# Designing a minibinder for a GreA/GreB C-terminal domain protein

The target is a Spirochaetaceae protein containing a transcription elongation factor GreA/GreB C-terminal domain. Its binding site spans helices, strands and loops, mixing nonpolar patches with charged side chains.

Target sequence: MTTTKNIHLSPTDHQKLSGILKSMKAKGNLKALHLKTLMAELSEAVIVPEGHIPENIVGMGSTVEYFNPLSKTTEKARLVFPVEADAEKRNISVLAPLGAALIGESAGTKVQCQAPDTTWVVEIISVTHQAEN

Starting binder, 93 residues: SKEFLKKLVNKELLKKIVRVIKASFKSRGKKANITEKDIKLVKINDDENYLKFEFVFDGKIYAAYVFVYYNPDKNKLILIFFLVPSQKKVKKQ

Co-folded model of the target and the binder:
């Protein structure tokens, strides 16, 4: 959908992500378009009980398999909070352009990702929620 | 500041970028034969706090971004590495 997506978060994850974005805004670090968009989407987020994110919806901690039709590449990554980010282990921060675009999206959808001076599209192939930390 | 961001560009950062690139391609069953020499800094944006690098792999241009955020809870910098998939500027005929 091009207008609005509904991010699904536990109460704990919502408070944590909101706190990070508010702190960044207070320090003048919330200037990138993908972060402004994420903050706006977070204000409309759906709060769900711990472990109740729908199976096909990307949430915090989800492992996402995605495809870029233009480049014909398939990648897999786990969506994490910034302190857990480790691109070498394929742990992508929700604050990165790809992570911000993926959160709240459904498997099978095409998602437009916004980097500072480029855009690309990925298609979500599958979403796996891990019972983890 | 742009001066602060420039100081982050060193051999250690470039080695990290290379490892990120290799990990990204390895996950798709591909081996990226890339070294630090193949990665060029093309933009420093001190307003949005990022460094943009470019490299060529398999005939395609890729961008690697390094976003710089400060984590006050840990009193240290967080560097978020992000590889943009192959992109192509549309050439008008």
């Amino acid at each position: 959908m091009t207008t609005t997506k509904n991010i699904h978060l536990s109460p704990t994850d919502h408070q944590k992500l909101s706190g990070i974005l508010k702190s960044m805004k207070a320090k003048g670090n919330l200037k990138a378009l993908h972060l402004k968009t994420l903050m706006a989407e977070l204000s409309e987020a759906v709060i769900v009980p711990e472990g109740h994110i729908p199976e096909n919806i990307v949430g915090m901690g989800s492992t996402v398999e995605y495809f870029n039709p233009l480049s014909k590449t398939t990648e897999k990554a786990r969506l994490v909070f910034p302190v857990e980010a480790d691109a070498e282990k394929r742990n992508i921060s929700v604050l990165a352009p790809l992570g911000a675009a993926l959160i709240g999206e459904s498997a099978g959808t095409k998602v437009q990702c916004q980097a500072p001076d480029t855009t690309w599209v990925v298609e979500i192939i599958s979403v796996t929620h891990q019972a983890e930390n | 500041s742009k001066e602060f961001l420039k100081k982050l560009v060193n051999k250690e950062l470039l080695k990290k970028i290379v490892r990120v690139i290799k990990a990204s391609f390895k996950s798709r069953g591909k081996k990226a034969n890339i070294t630090e020499k193949d990665i060029k800094l093309v933009k420093i944006n001190d307003d949005e706090n990022y460094l943009k690098f470019e490299f060529v792999f398999d005939g395609k241009i890729y961008a690697a971004y390094v976003f710089v955020y400060y984590n006050p809870d840990k009193n240290k910098l967080i560097l978020i590495f992000f590889l943009v998939p192959s992109q192509k500027k549309v050439k008008k005929q």

All structures and binding changes here come from a computer model's assessment of predicted interfaces, not from experiment. Each step mutates the current lead, the best binder so far, and is compared with it.

## The sheet and helix 2

Problem 1. Binder loop residue D47 forms a salt bridge with target K31, while F82, on binder strand 4, rests against target P97, L98 and W120. What do D47->E and F82->V do together?

Solution. Predicted affinity is about the same, so the starting design remains the lead. E47 only grazes target G28 and K31, and V82 lies against target A96 and P97. A large ring at binder position 82 seems dispensable.

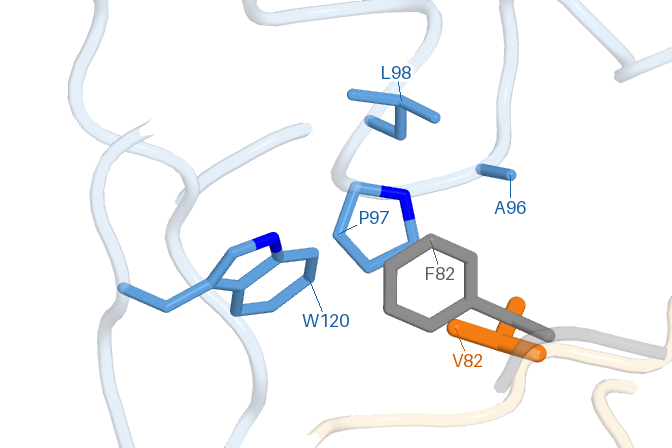
F82->V near target A96, P97, L98 and W120, with the old side chain gray, the new one orange and target residues blue. Each close-up shows one of several predicted models, with close polar atoms joined by dashes; only those that persist from model to model count as bonds in the text.

Problem 2. R28, on binder helix 2, forms a salt bridge with target E75. How does R28->I fare?

Solution. The calculation has no real preference, and the lead stands. Isoleucine still touches target E75 without pairing charges, suggesting that the bridge adds little.

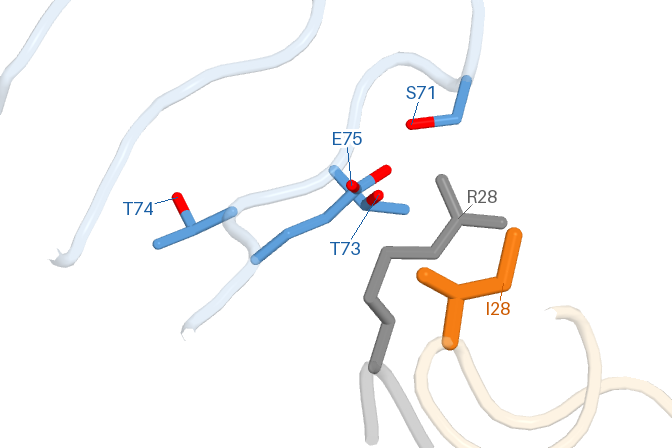
R28->I beside target T73, T74 and E75.

Problem 3. On binder helix 2, R19 makes a salt bridge with target E88, which A23 also touches. What follows from R19->K with A23->V?

Solution. Binding is predicted to hold steady, and neither mutation is kept. Lysine preserves the bridge, while valine meets target A87 and E88, so the pair appears to conserve the local chemistry.

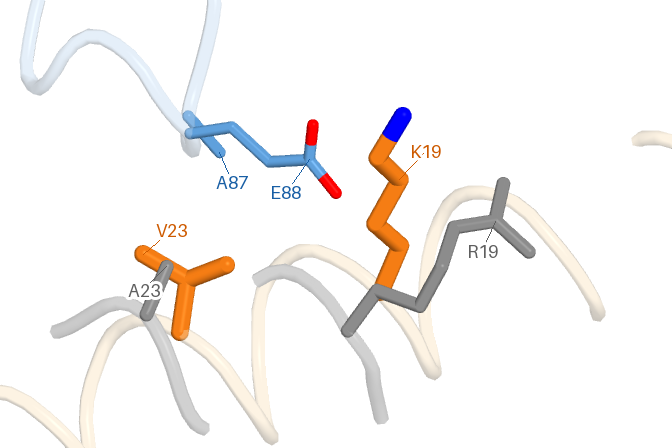
R19->K and A23->V with target A87 and E88.

Problem 4. K60, on binder strand 3, has no lasting contact with the target. Does K60->R matter?

Solution. It is expected neither to help nor to hurt, and is dropped. Arginine merely brushes target L70, probably too peripheral a contact to count.

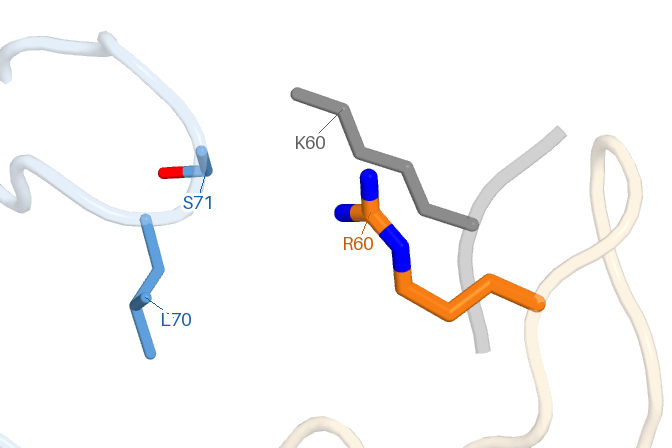
K60->R near target L70 and S71.

## Strand 4 and the surrounding contacts

Problem 5. Binder loop residue E48 lies against target K31 and A32, and P85, on binder strand 4, against target W120. What happens with E48->I and P85->Q?

Solution. Predicted affinity hardly moves, and the lead is unchanged. The binder shifts, leaving I48 on target A32 and Q85 just reaching target T118. Binder I78 gains packing on target V83 and A85 while binder F67 leaves target H34, so gains and losses may cancel.

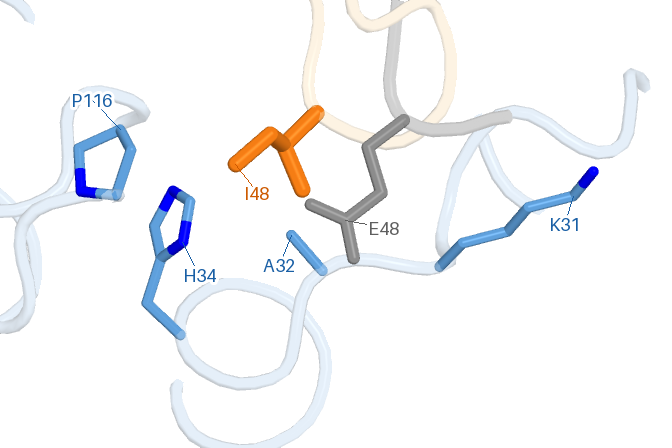
E48->I with target K31, A32, H34 and P116.

Problem 6. K43, on binder strand 1, pairs with target D117, and binder F82 covers target P97, L98 and W120. How does the calculation treat K43->R with F82->K?

Solution. The pair is strongly disfavored and is discarded. The model cannot place this binder reliably, so its contacts are unknown. Burying lysine's charge in a nonpolar patch is a plausible cause, though the two mutations are not separated.

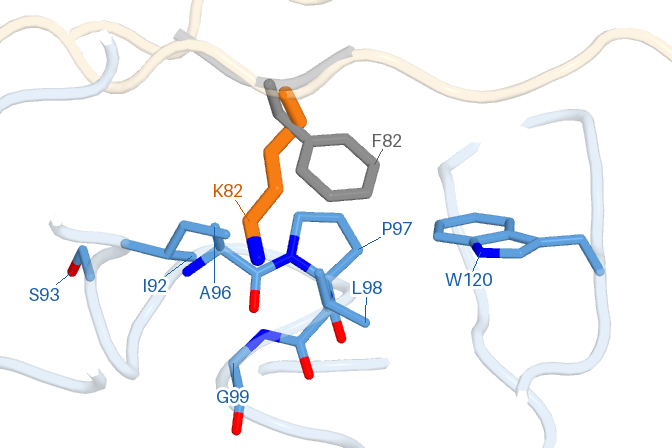
F82->K, overlaid on the earlier design's pose, near target P97, L98 and W120.

Problem 7. S27, on binder helix 2, makes only glancing contact with target R90. What does S27->T change?

Solution. Predicted binding stays much as it was, and serine remains. Threonine's extra methyl group allows packing against target R90, apparently too small an addition to matter.

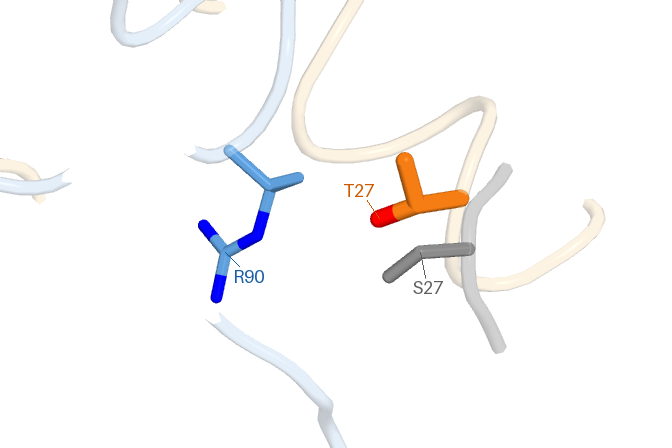
S27->T next to target R90.

Problem 8. Binder F82 sets its aromatic ring against target P97, L98 and W120. What is the effect of F82->Q?

Solution. The variant is predicted to bind much more tightly and becomes the current lead. Glutamine still packs against target P97 and W120, and adds a hydrogen bond to the backbone of target L98. Elsewhere, binder Y65 bonds to the target D117 backbone, binder I78 meets target P82, and binder F81 meets target A87. The likely lesson is that a nonpolar patch can hold a backbone group that needs a partner, which an uncharged amide can supply.

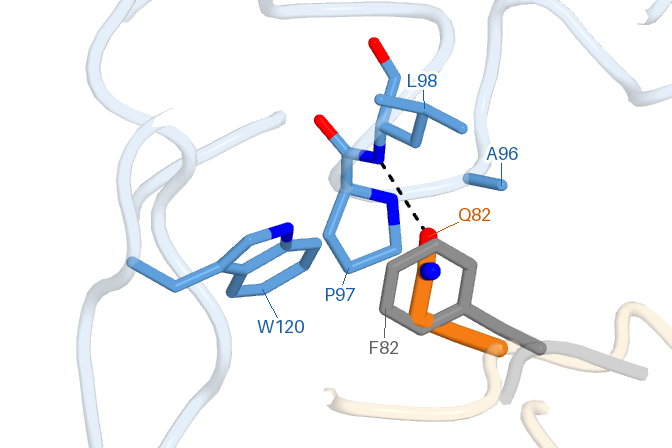
F82->Q among target A96, P97, L98 and W120.

## The rim and strand 3

Problem 9. In the current lead, binder R28 touches target T73 and forms a salt bridge with target E75. How does R28->Y compare?

Solution. Predicted affinity is essentially unchanged, so arginine stays. Tyrosine touches both target residues and hydrogen-bonds to E75. Like step 2, this suggests that the position needs no charge.

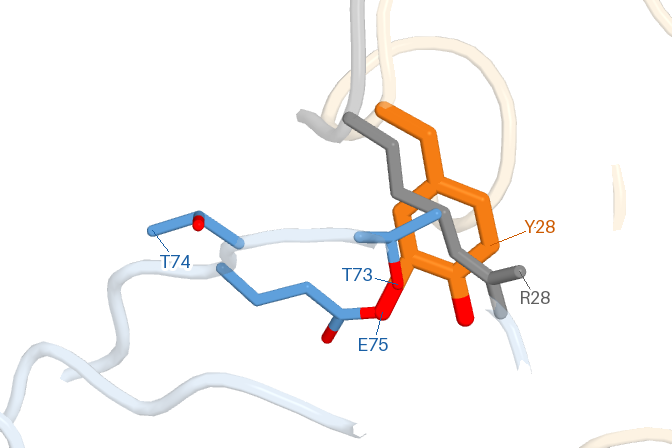
R28->Y alongside target T73, T74 and E75.

Problem 10. Binder P85 now sits against target N68 and W120. What comes of P85->V?

Solution. The calculation rates the two alike, and the lead stands. Valine makes no persistent target contact, and binder Q87 loses its hydrogen bond to the target T119 backbone. Neither interaction seems essential.

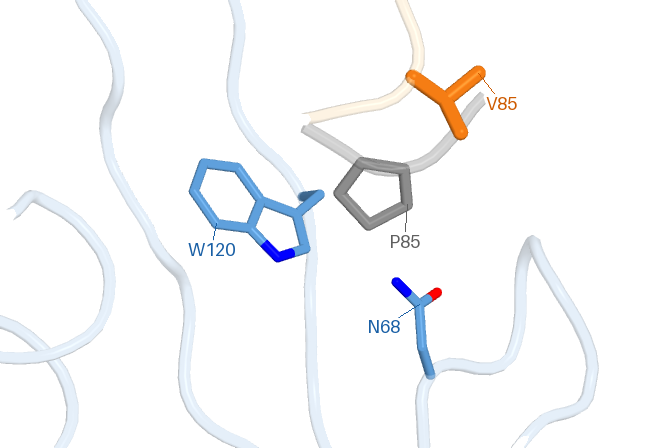
P85->V near target N68 and W120.

Problem 11. Binder E48 contacts target K31 and A32, while F67, on binder strand 3, packs against target H34, P97 and P116. What do E48->D and F67->L do?

Solution. Predicted affinity decreases, and both are set aside. D48 scarcely reaches target K31, and L67 retains only target P97. Binder D47 also loses its bridge to target K31, and binder N49 and Y65 lose hydrogen bonds to target N29 and the D117 backbone. Either shortened side chain could be responsible.

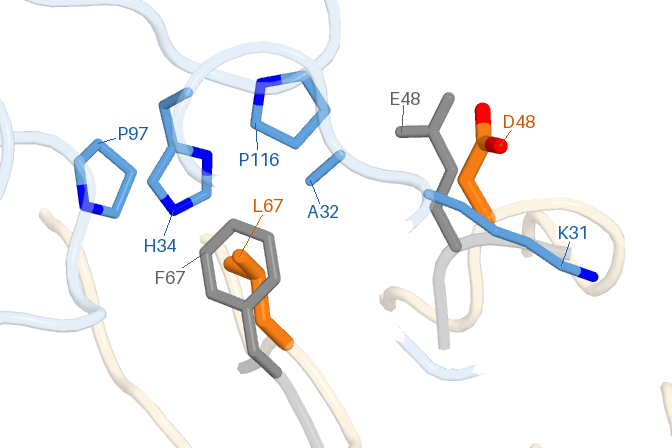
F67->L and E48->D with target K31, A32, H34, P97 and P116.

Problem 12. Binder E48 is again the starting point, lying on target K31 and A32. What about E48->Q?

Solution. No appreciable change in binding is predicted, and glutamate stays. Glutamine has similar reach and keeps the same contacts, so the negative charge appears unnecessary.

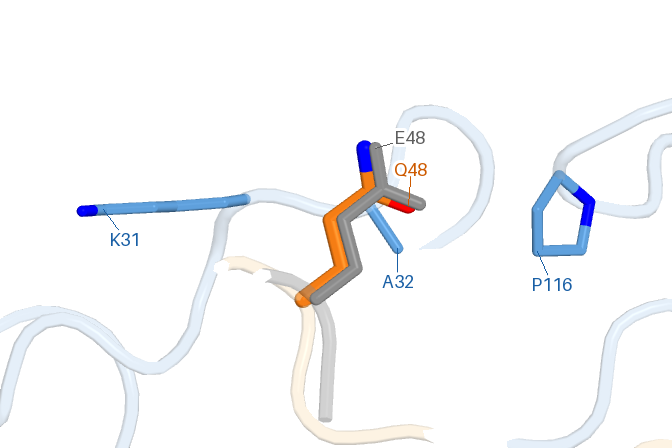
E48->Q beside target K31, A32 and P116.

Problem 13. K16, on binder helix 2, forms a salt bridge with target E88 in the current lead. How does K16->S fare?

Solution. The variant is expected to bind about equally well and is not adopted. Serine has no stable target contact. The lost bridge may be worth little because water competes for exposed charges, or new packing, such as binder I80 on target P82, may compensate.

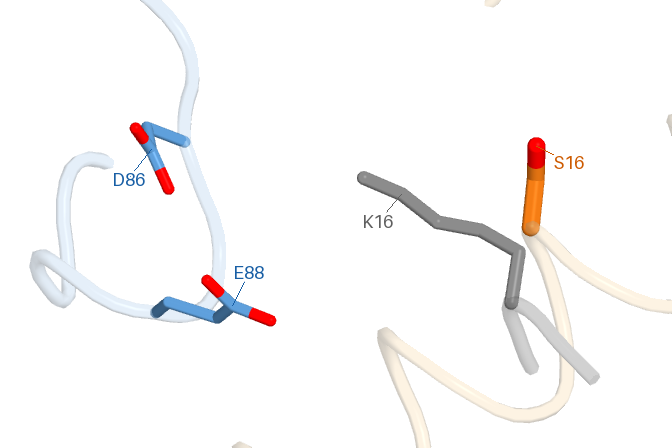
K16->S near target D86 and E88.

## Strand 4 and its neighbors

Problem 14. In the current lead, binder S27 hydrogen-bonds to target E75. Binder Q82 packs on target P97 and W120 and bonds to the L98 backbone. What results from S27->K with Q82->K?

Solution. The mutations are expected to hurt badly and are dropped. No dependable binding arrangement emerges. Lysine at binder position 82 is shared with step 6, which points toward a buried charge as the trouble, although it is never tested alone.

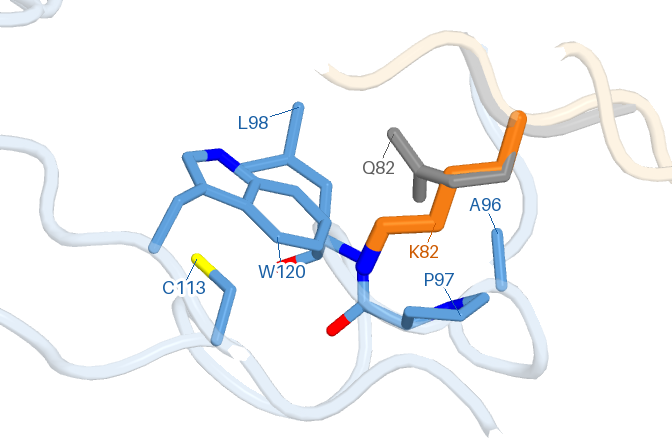
Q82->K, superimposed on the earlier design's pose, near target P97, L98 and W120.

Problem 15. Binder loop residue P72 lightly touches target K27, and binder P85 rests on target N68 and W120. What do P72->E and P85->Q bring?

Solution. Predicted affinity increases, and both mutations enter the current lead. E72 forms a salt bridge with target K27, and Q85 packs against target L70. The gain comes despite binder K43 losing its bridge to target D117, and binder Y65 and Q87 losing bonds to the target backbone. The new charge pair is a plausible contributor, but neither mutation is tested singly.

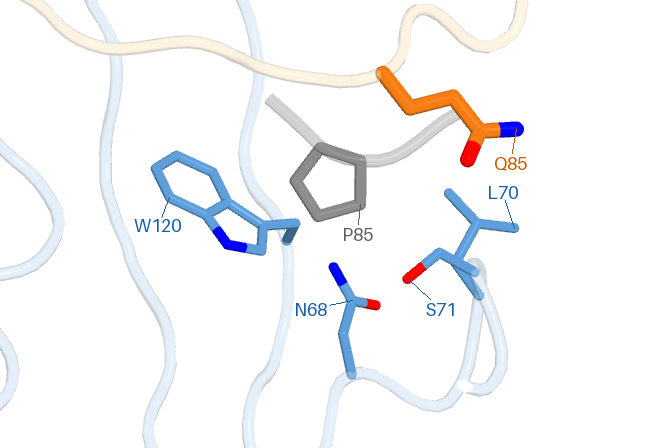
P85->Q with target N68, L70, S71 and W120.

Problem 16. Binder Q82 still touches target P97 and W120 and hydrogen-bonds to the L98 backbone. What is the effect of Q82->L?

Solution. This variant is predicted to bind far more weakly, so glutamine stays. Leucine is similar in size and keeps the packing on target P97 and W120, but cannot make the hydrogen bond. That bond is therefore the likeliest source of glutamine's advantage.

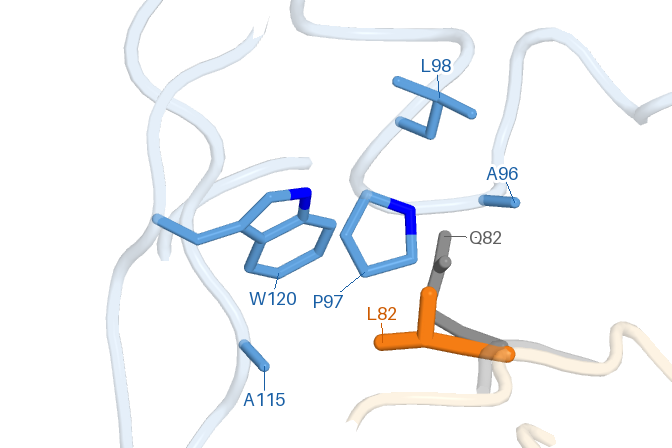
Q82->L among target P97, L98, A115 and W120.

Problem 17. K6, on binder helix 1, has no regular target contact, while V84, on binder strand 4, packs against target T118 and W120. How are K6->E and V84->Y judged?

Solution. The calculation disfavors the pair, and the lead is retained. E6 stays clear of the target, while Y84 keeps valine's partners and adds a hydrogen bond to target T118. These contacts do not explain the decline, and neither mutation can be singled out.

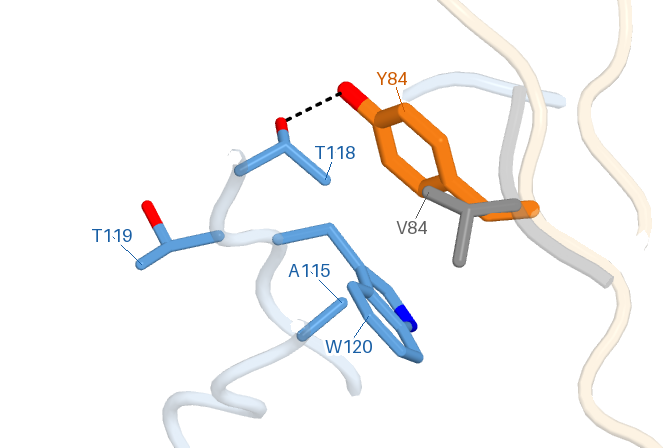
V84->Y near target A115, T118, T119 and W120.

## The whole interface

The best design is the lead from step 15, carrying F82->Q, P72->E and P85->Q. It is predicted to bind much more tightly than the start, with a confidently modelled interface.

Final binder: SKEFLKKLVNKELLKKIVRVIKASFKSRGKKANITEKDIKLVKINDDENYLKFEFVFDGKIYAAYVFVYYNEDKNKLILIFQLVQSQKKVKKQ

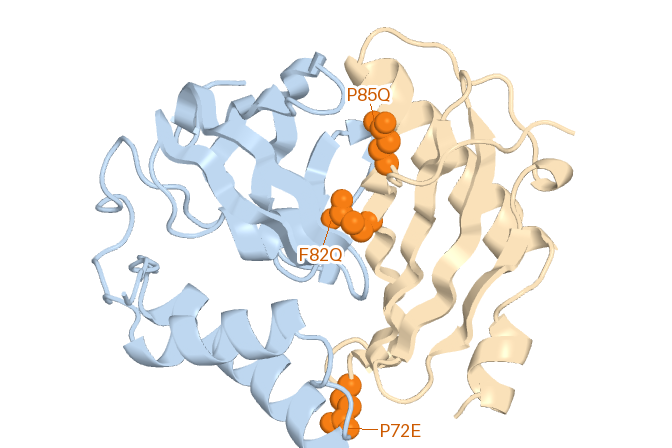
The final complex, with the target pale blue, the binder pale orange and side chains that differ from the start shown as orange spheres.

## What this target wants

Above all, the predictions favor glutamine at binder position 82, packed against target P97 and W120 and hydrogen-bonded to the L98 backbone. Phenylalanine and leucine do far less well in the calculation, and both variants containing lysine there are strongly disfavored.

Around it, the modelled interface uses aromatic binder residues: Y50 and Y65 at target P116, F67 on target H34, P97 and P116, and Y69 on target I20, M24 and P82. Aliphatic binder residues continue the packing, with I78 on target P82 and V83, I80 on target S93, L95 and A96, and V84 on target T118 and W120. The calculation gives reason to avoid F67->L with E48->D, and V84->Y with K6->E, though only the pairs are tested.

At the edge, the predictions favor acidic binder E72 facing target K27, together with binder Q85 on target L70. Binder positions 16, 19, 28, 47 and 60 accept the substitutions tried with little change in predicted affinity, so a salt bridge alone is no sign that a position matters.